Researcher: The target is the DUF4388 domain-containing protein from Desertifilum.

Target sequence: MDSNPLLPQVRVNSTQLLGQLQSGRLLQVDPRCSGGFILRKRHHAEFVGAGGAIGGLFDLDCVELIPVGNAAIAHPETYEERQVAYTTRQQWSHTLQQATELLVPLQRAQAALTVLSDYLGTETATPVSDELLALLVGVLPKTIASLRQSGTVRATPSLQQSAC

Starting minibinder sequence: EEDEEDEELKAFYKFLKSRLMSKFEFTREFFKDIELFDKVFKKFKKVMKKLDDPDNYKKALKVFRLFRKNPNKSLEDLKEILEILED

Predicted complex (target, then binder):
């Protein structure tokens, strides 16, 4: 009974967490985790990593909550904990905002990938969809796709040899 | 061509509007003067409606940079935002 395999990963049940955000509950990305969440909204997205506040009245418009990497939730219980969570949220917002001030769309796209890869590692950042990355920095999904495809044009002959 | 630049710019305008609207709603929790907030928000929405106007785009960027600084906006910050929007 002690080894419930659901405990560590169940924390990222996106449907339950989204309901809590839409009801206005204040949550915090666990300060000790190595991941975070992408908060998809109607026409933009936001990334919040370790320690950042999510929910409250400022994420009521969230339409999808996407865990990235080893993401977990904590509950800020004291005034001081909530203030730290708010400040940390603004620090995460500031990091991506600097990228969004680049006027050239390809530069914004590269900066978004760099910021996420630096924090999460390339392996964890790579599965983030073109659509979500585009919403993080206000580019078209095809701009992300073009950037990613520059390294993926090499054909893999083994698929064509699969006559085995 | 010009169609691709228009698409990219339109996507960025939608992004900027959406992000600033979310930031504005974030700050609503910290103000008790709802009348001043609603006045500022109404003017802000007018600016966001016409981002292809260079003056409105500059105003939107100024407001965006203010919201970067501090989540605990005071009444004085609302007056600063209002001055930007009326400039």
């Amino acid at each position: 009974m002690d080894s419930n395999p659901l405990l560590p990963q169940v924390r990222v049940n996106s449907t339950q967490l989204l309901g809590q955000l839409q009801s206005g509950r204040l949550l915090q990305v666990d300060p000790r985790c190595s991941g975070g969440f992408i908060l998809r909204k109607r026409h933009h997205a936001e990334f919040v990593g370790a320690g950042g506040a999510i929910g409250g009245l400022f994420d009521l418009d969230c339409v999808e909550l996407i865990p990235v990497g080893n993401a977990a939730i904590a509950h800020p219980e004291t005034y001081e904990e909530r203030q730290v969570a708010y400040t940390t949220r603004q620090q995460w917002s500031h990091t991506l905002q600097q990228a969004t001030e680049l006027l050239v769309p390809l530069q914004r796209a590269q900066a978004a990938l760099t910021v996420l890869s630096d924090y999460l590692g390339t392996e964890t950042a790579t599965p983030v969809s073109d659509e979500l990355l585009a919403l993080l920095v206000g580019v078209l999904p095809k701009t992300i796709a073009s950037l990613r495809q520059s390294g993926t044009v090499r054909a893999t002959p083994s698929l064509q040899q699969s006559a085995c | 061509e010009e169609d691709e630049e228009d698409e990219e710019l339109k996507a960025f305008y939608k992004f900027l509007k959406s992000r600033l609207m979310s930031k504005f709603e974030f700050t609503r929790e910290f103000f008790k003067d709802i009348e001043l907030f609603d006045k500022v928000f109404k003017k802000f929405k007018k600016v966001m409606k016409k981002l292809d106007d260079p003056d409105n785009y500059k105003k939107a960027l100024k407001v965006f940079r203010l919201f970067r600084k501090n989540p605990n906006k005071s009444l004085e910050d609302l007056k600063e935002i209002l001055e930007i929007l009326e400039d």

All structures and outcomes here are computed predictions, not measurements.

What does F12W+F26L+L61I do to the binder?

Modeller: It is predicted to strengthen binding and becomes the running best. On binder helix 1, Trp12 rests against target Arg108 and Gly138, as Phe12 did, while Leu26 keeps the contact with target Phe58 and adds Arg89 and Gln90. Position 61, on helix 3, has no steady target contact before or after. The wider packing of Leu26 may help, but the three replacements cannot be separated.

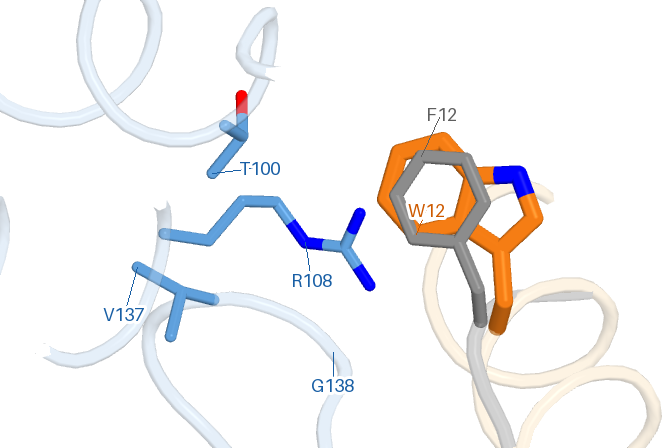
F12W beside target Thr100, Arg108, Val137 and Gly138, with the old side chain gray, the new one orange and target residues blue. These views use one predicted model apiece and draw its polar contacts as dashes; the discussion ignores those that don't recur across predictions.

Researcher: What about K23S, on helix 1?

Modeller: It ranks about the same, so the running best stands. Lys23 only grazes target Gln90, Ser93 and Gln97, and the shorter serine makes no lasting contact. Those glancing contacts seem to contribute little.

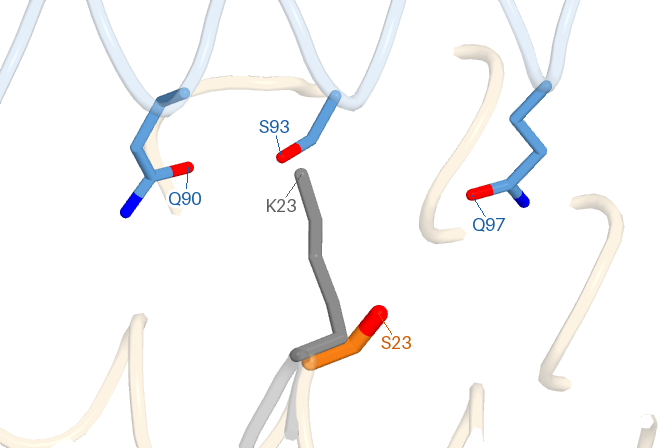
K23S with target Gln90, Ser93 and Gln97.

Researcher: And E8Q, earlier in that helix?

Modeller: The prediction is essentially unchanged, and Glu8 stays. Both side chains lie against target Pro105 and Leu140 and hydrogen-bond to Thr143. Glutamine, whose amide can donate a hydrogen bond, adds one to the Leu140 backbone, but binder Glu4 loses its salt bridge with target Lys142. Gain and loss may cancel.

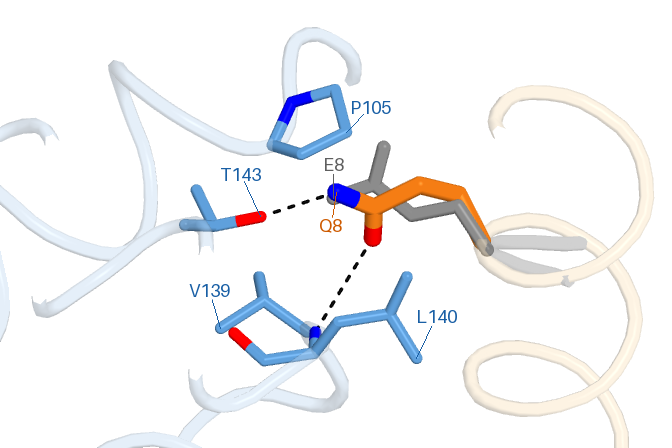
E8Q with target Pro105, Val139, Leu140 and Thr143.

Researcher: How does F15T fare?

Modeller: It ranks far worse and is dropped. Phe15, midway along helix 1, nestles among target His44, Thr100, Leu135, Leu136, Val137 and Gly138. A small, polar threonine probably cannot fill this largely hydrophobic site. The mutant cannot be placed reliably on the target, so its contacts are unknown.

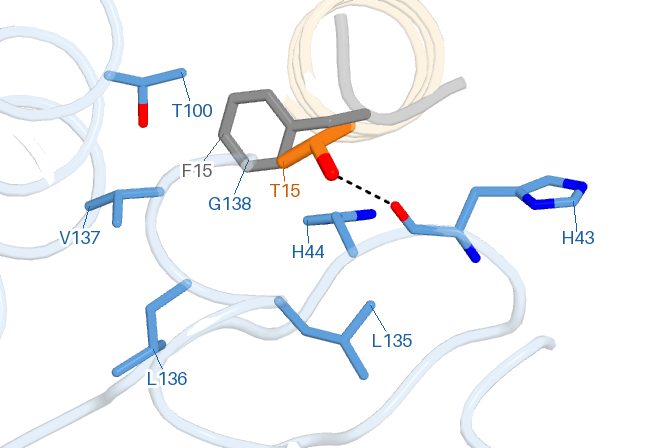
F15T with target His43, His44, Thr100, Leu135, Leu136, Val137 and Gly138.

Researcher: What happens with W12Y+K23L+F30Y, all on helix 1?

Modeller: The mutant comes out about level and is not kept. Tyr12 retains the tryptophan's contacts with target Arg108 and Gly138 and adds a hydrogen bond to the Thr100 backbone. Leu23, like the lysine, only brushes the target. Tyr30 trades packing against target Tyr86 for faint contact with Gln83 and Thr87. Opposing effects could be hidden in the combination.

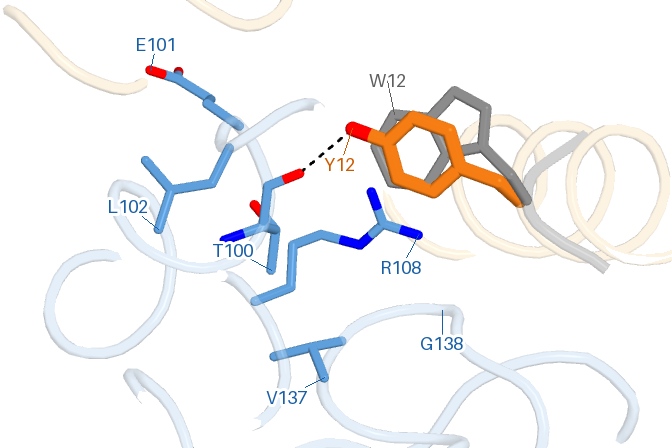
W12Y with target Thr100, Glu101, Leu102, Arg108, Val137 and Gly138.

Researcher: And E4D+F30V+F67L?

Modeller: The modelled interface deteriorates, so none of these carries forward. On helix 1, Asp4 keeps the salt bridge with target Lys142 but loses the glutamate's packing there, and Val30 still meets target Tyr86 with a smaller side chain. On helix 3, Leu67 gives up the light touch of Phe67 on target His94 and Gln97. All three side chains shrink, which may loosen the fit, but none can be blamed individually.

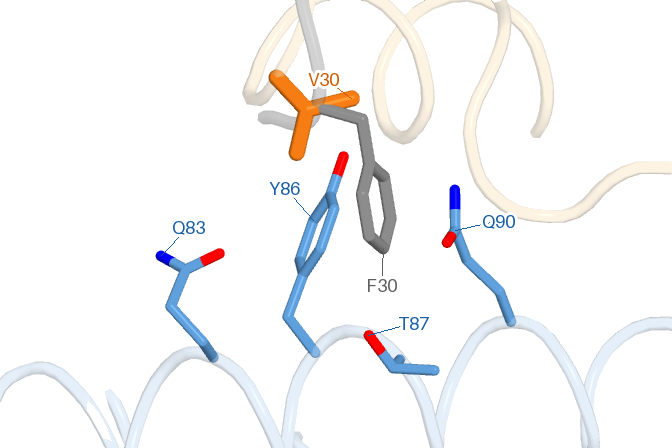
F30V with target Gln83, Tyr86, Thr87 and Gln90.

Researcher: What does E4W do, near the binder's N-terminus?

Modeller: It makes no appreciable difference to the ranking, and Glu4 remains. Tryptophan still leans on target Lys142, but exchanges the salt bridge for a hydrogen bond to Thr143. The charge pair appears replaceable, at least when another contact forms.

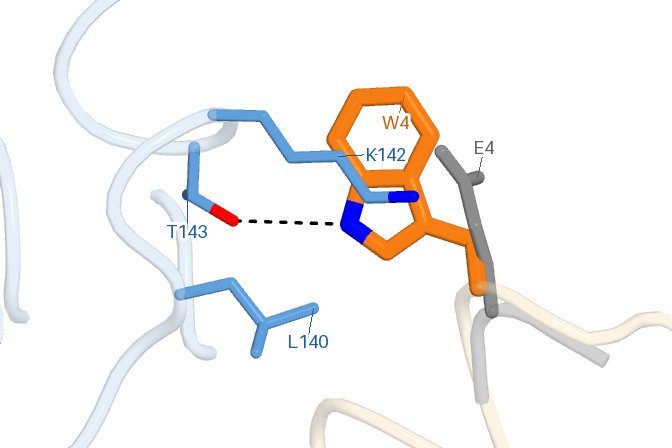
E4W with target Leu140, Lys142 and Thr143.

Researcher: How about S22T, on helix 1?

Modeller: It comes out ahead in the prediction and joins the running best. Threonine hydrogen-bonds to target Lys41 just as serine did, so the local contact does not explain the gain. Farther along, binder Glu29 acquires a hydrogen bond to target Tyr86. The added methyl group may subtly alter how the helix sits.

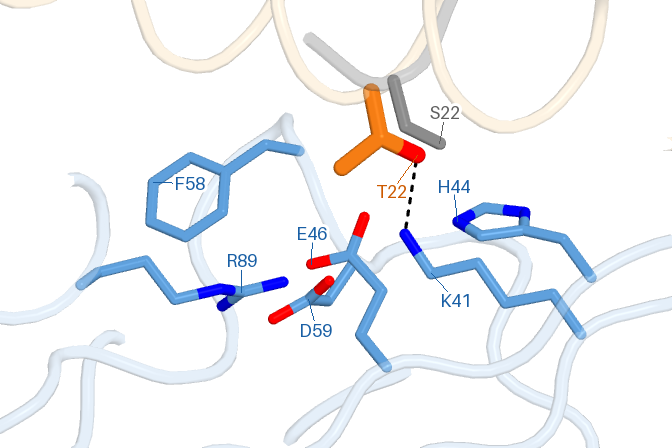
S22T with target Lys41, His44, Glu46, Phe58, Asp59 and Arg89.

Researcher: What about E29S, two turns along?

Modeller: That replacement is predicted to weaken binding, so Glu29 is retained. Serine still touches target Phe58 and Tyr86, but the hydrogen bond to Tyr86 disappears. Its side chain is probably too short to reach a partner that the glutamate can.

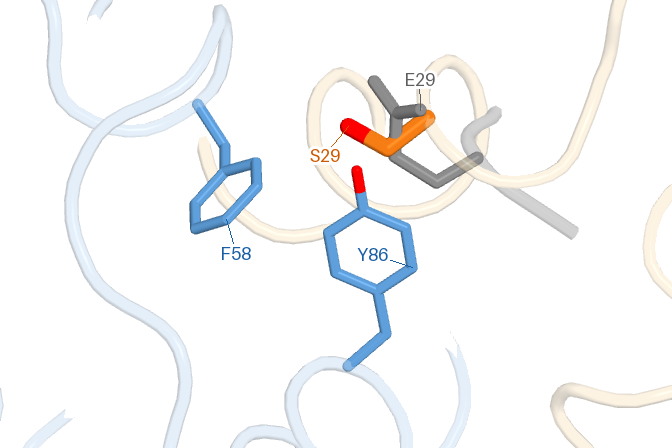
E29S with target Phe58 and Tyr86.

Researcher: And F30Y on its own?

Modeller: It ranks worse and is set aside. Phe30 now sits against target Tyr86 and Gln90. Tyrosine keeps only the Tyr86 contact, and binder Glu29 loses its hydrogen bond to that residue. The extra hydroxyl may disturb this arrangement. The earlier, neutral mutant containing F30Y had other replacements and came from a design without that bond to lose.

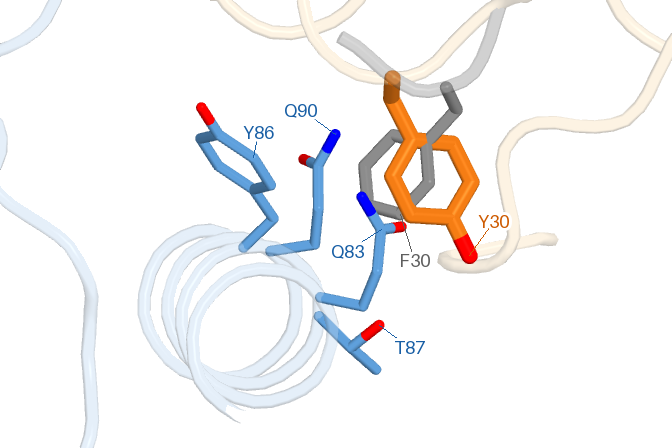
F30Y with target Gln83, Tyr86, Thr87 and Gln90.

Researcher: What does F64R do on helix 3?

Modeller: The modelled interface improves, making this the running best. Phe64 lay against target Gln97, Thr100 and Glu101. Arg64 keeps the hydrogen bond from its own backbone to Gln97 and the contact with Glu101, while binder Arg19 now reaches target Thr100. A positive side chain plausibly suits the acidic Glu101, although no salt bridge is modelled for Arg64.

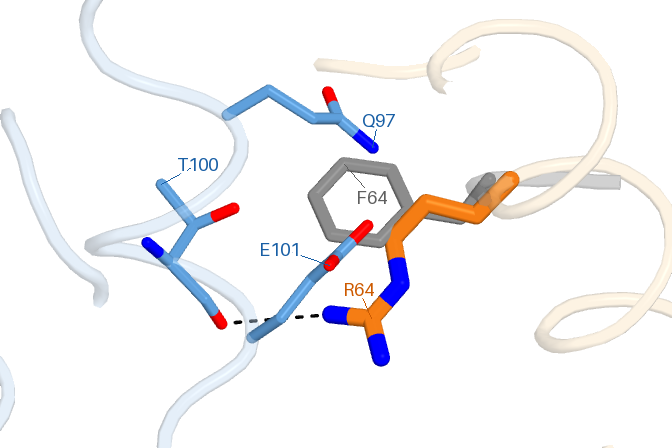
F64R with target Gln97, Thr100 and Glu101.

Researcher: How does K14L+E29S+K73P compare?

Modeller: It roughly ties with the running best and is not adopted. Leu14, on helix 1, contacts target His43 as the lysine did, and loop position 73 has no steady target contact either way. Ser29 again loses the hydrogen bond to target Tyr86. The accompanying replacements, or the presence of Arg64, may soften the cost seen earlier, but the contacts do not show how.

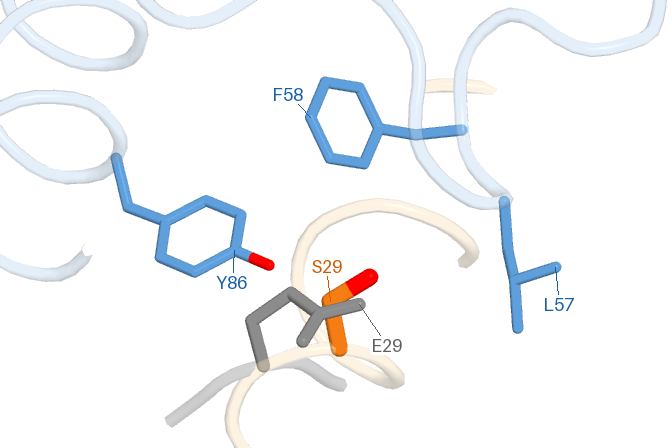
E29S with target Leu57, Phe58 and Tyr86.

Researcher: And K23Q?

Modeller: Predicted binding is much the same, so Lys23 stays. In this design the lysine hydrogen-bonds to target Ser93, whereas glutamine bonds to Gln97. One polar contact replaces another, consistent with the tolerance this helix 1 position has already shown.

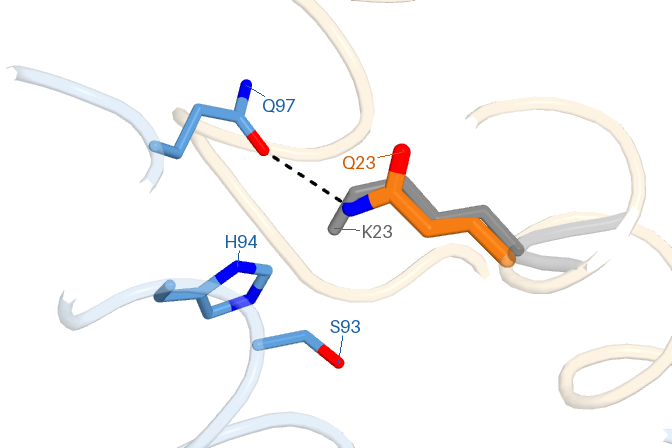
K23Q with target Ser93, His94 and Gln97.

Researcher: What does K14L do alone?

Modeller: The ranking holds steady, and the replacement is not carried forward. Either side chain rests on target His43, which suggests that an aliphatic chain is enough and the charge is dispensable. Binder Arg68 gains contact with target His94 without evident benefit.

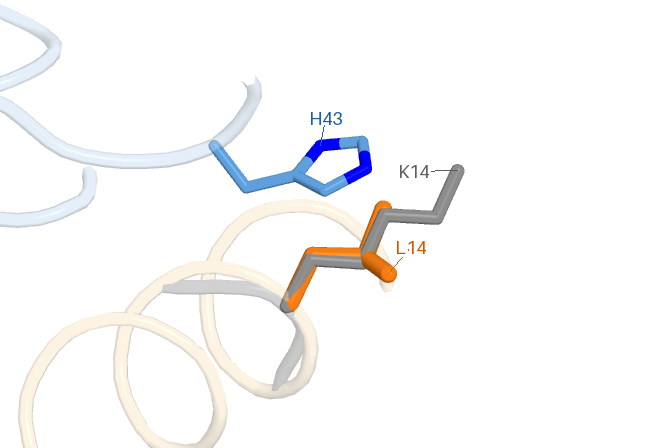
K14L with target His43.

Researcher: What about E4P?

Modeller: It ranks about level, leaving the running best unchanged. Proline loses the salt bridge and only skims target Lys142, while binder Arg68 again picks up target His94. Proline is often tolerated at the start of a helix, and this salt bridge seems optional.

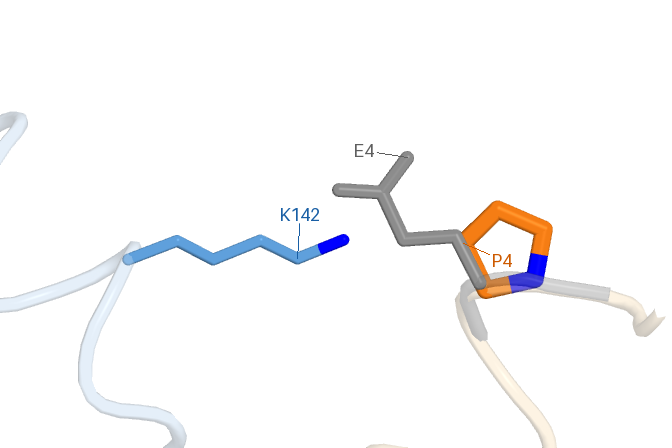
E4P with target Lys142.

Researcher: Which design is best overall?

Modeller: The one carrying F12W+S22T+F26L+L61I+F64R. It ranks far better than the start, and its interface is predicted with confidence.

Final sequence: EEDEEDEELKAWYKFLKSRLMTKFELTREFFKDIELFDKVFKKFKKVMKKLDDPDNYKKAIKVRRLFRKNPNKSLEDLKEILEILED

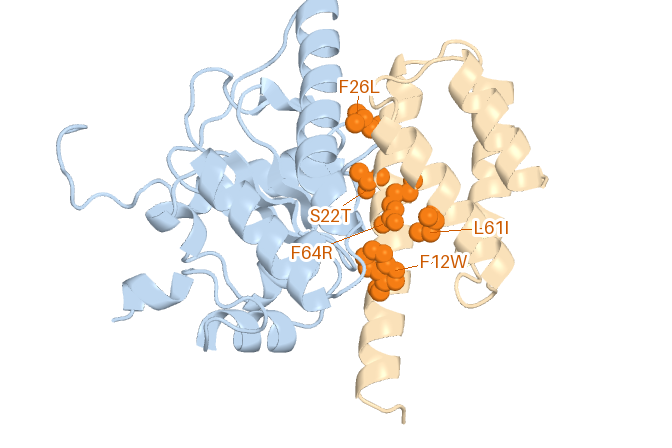
The whole final complex, with the target pale blue, the binder pale orange and side chains that differ from the start as orange spheres.

Researcher: What does this target want from a binder?

Modeller: The predictions favor a long helix with a large hydrophobic anchor, here Phe15, seated among target His44, Thr100 and Leu135 through Gly138. Nearby, an aromatic residue at binder position 12 covers target Arg108, and threonine is preferred to serine at 22, facing target Lys41. The patch around target Phe58, Tyr86 and Gln90 suits a hydrogen-bonding glutamate at 29 and phenylalanine at 30. Leu26 also fits there, though it was only tried in combination.

On helix 3, arginine is favored over phenylalanine at 64, beside target Glu101. Binder Arg68 forms a salt bridge with that glutamate, Ser18 hydrogen-bonds to target His44, and Arg19 to target Ser93 and Gln97, but these binder positions were never varied.

Binder positions 4, 8, 14 and 23 tolerate the single replacements tried. Above all, the predictions argue against a small polar residue like threonine at 15. They also disfavor serine at 29 and tyrosine at 30, each of which, made alone, costs the hydrogen bond to target Tyr86.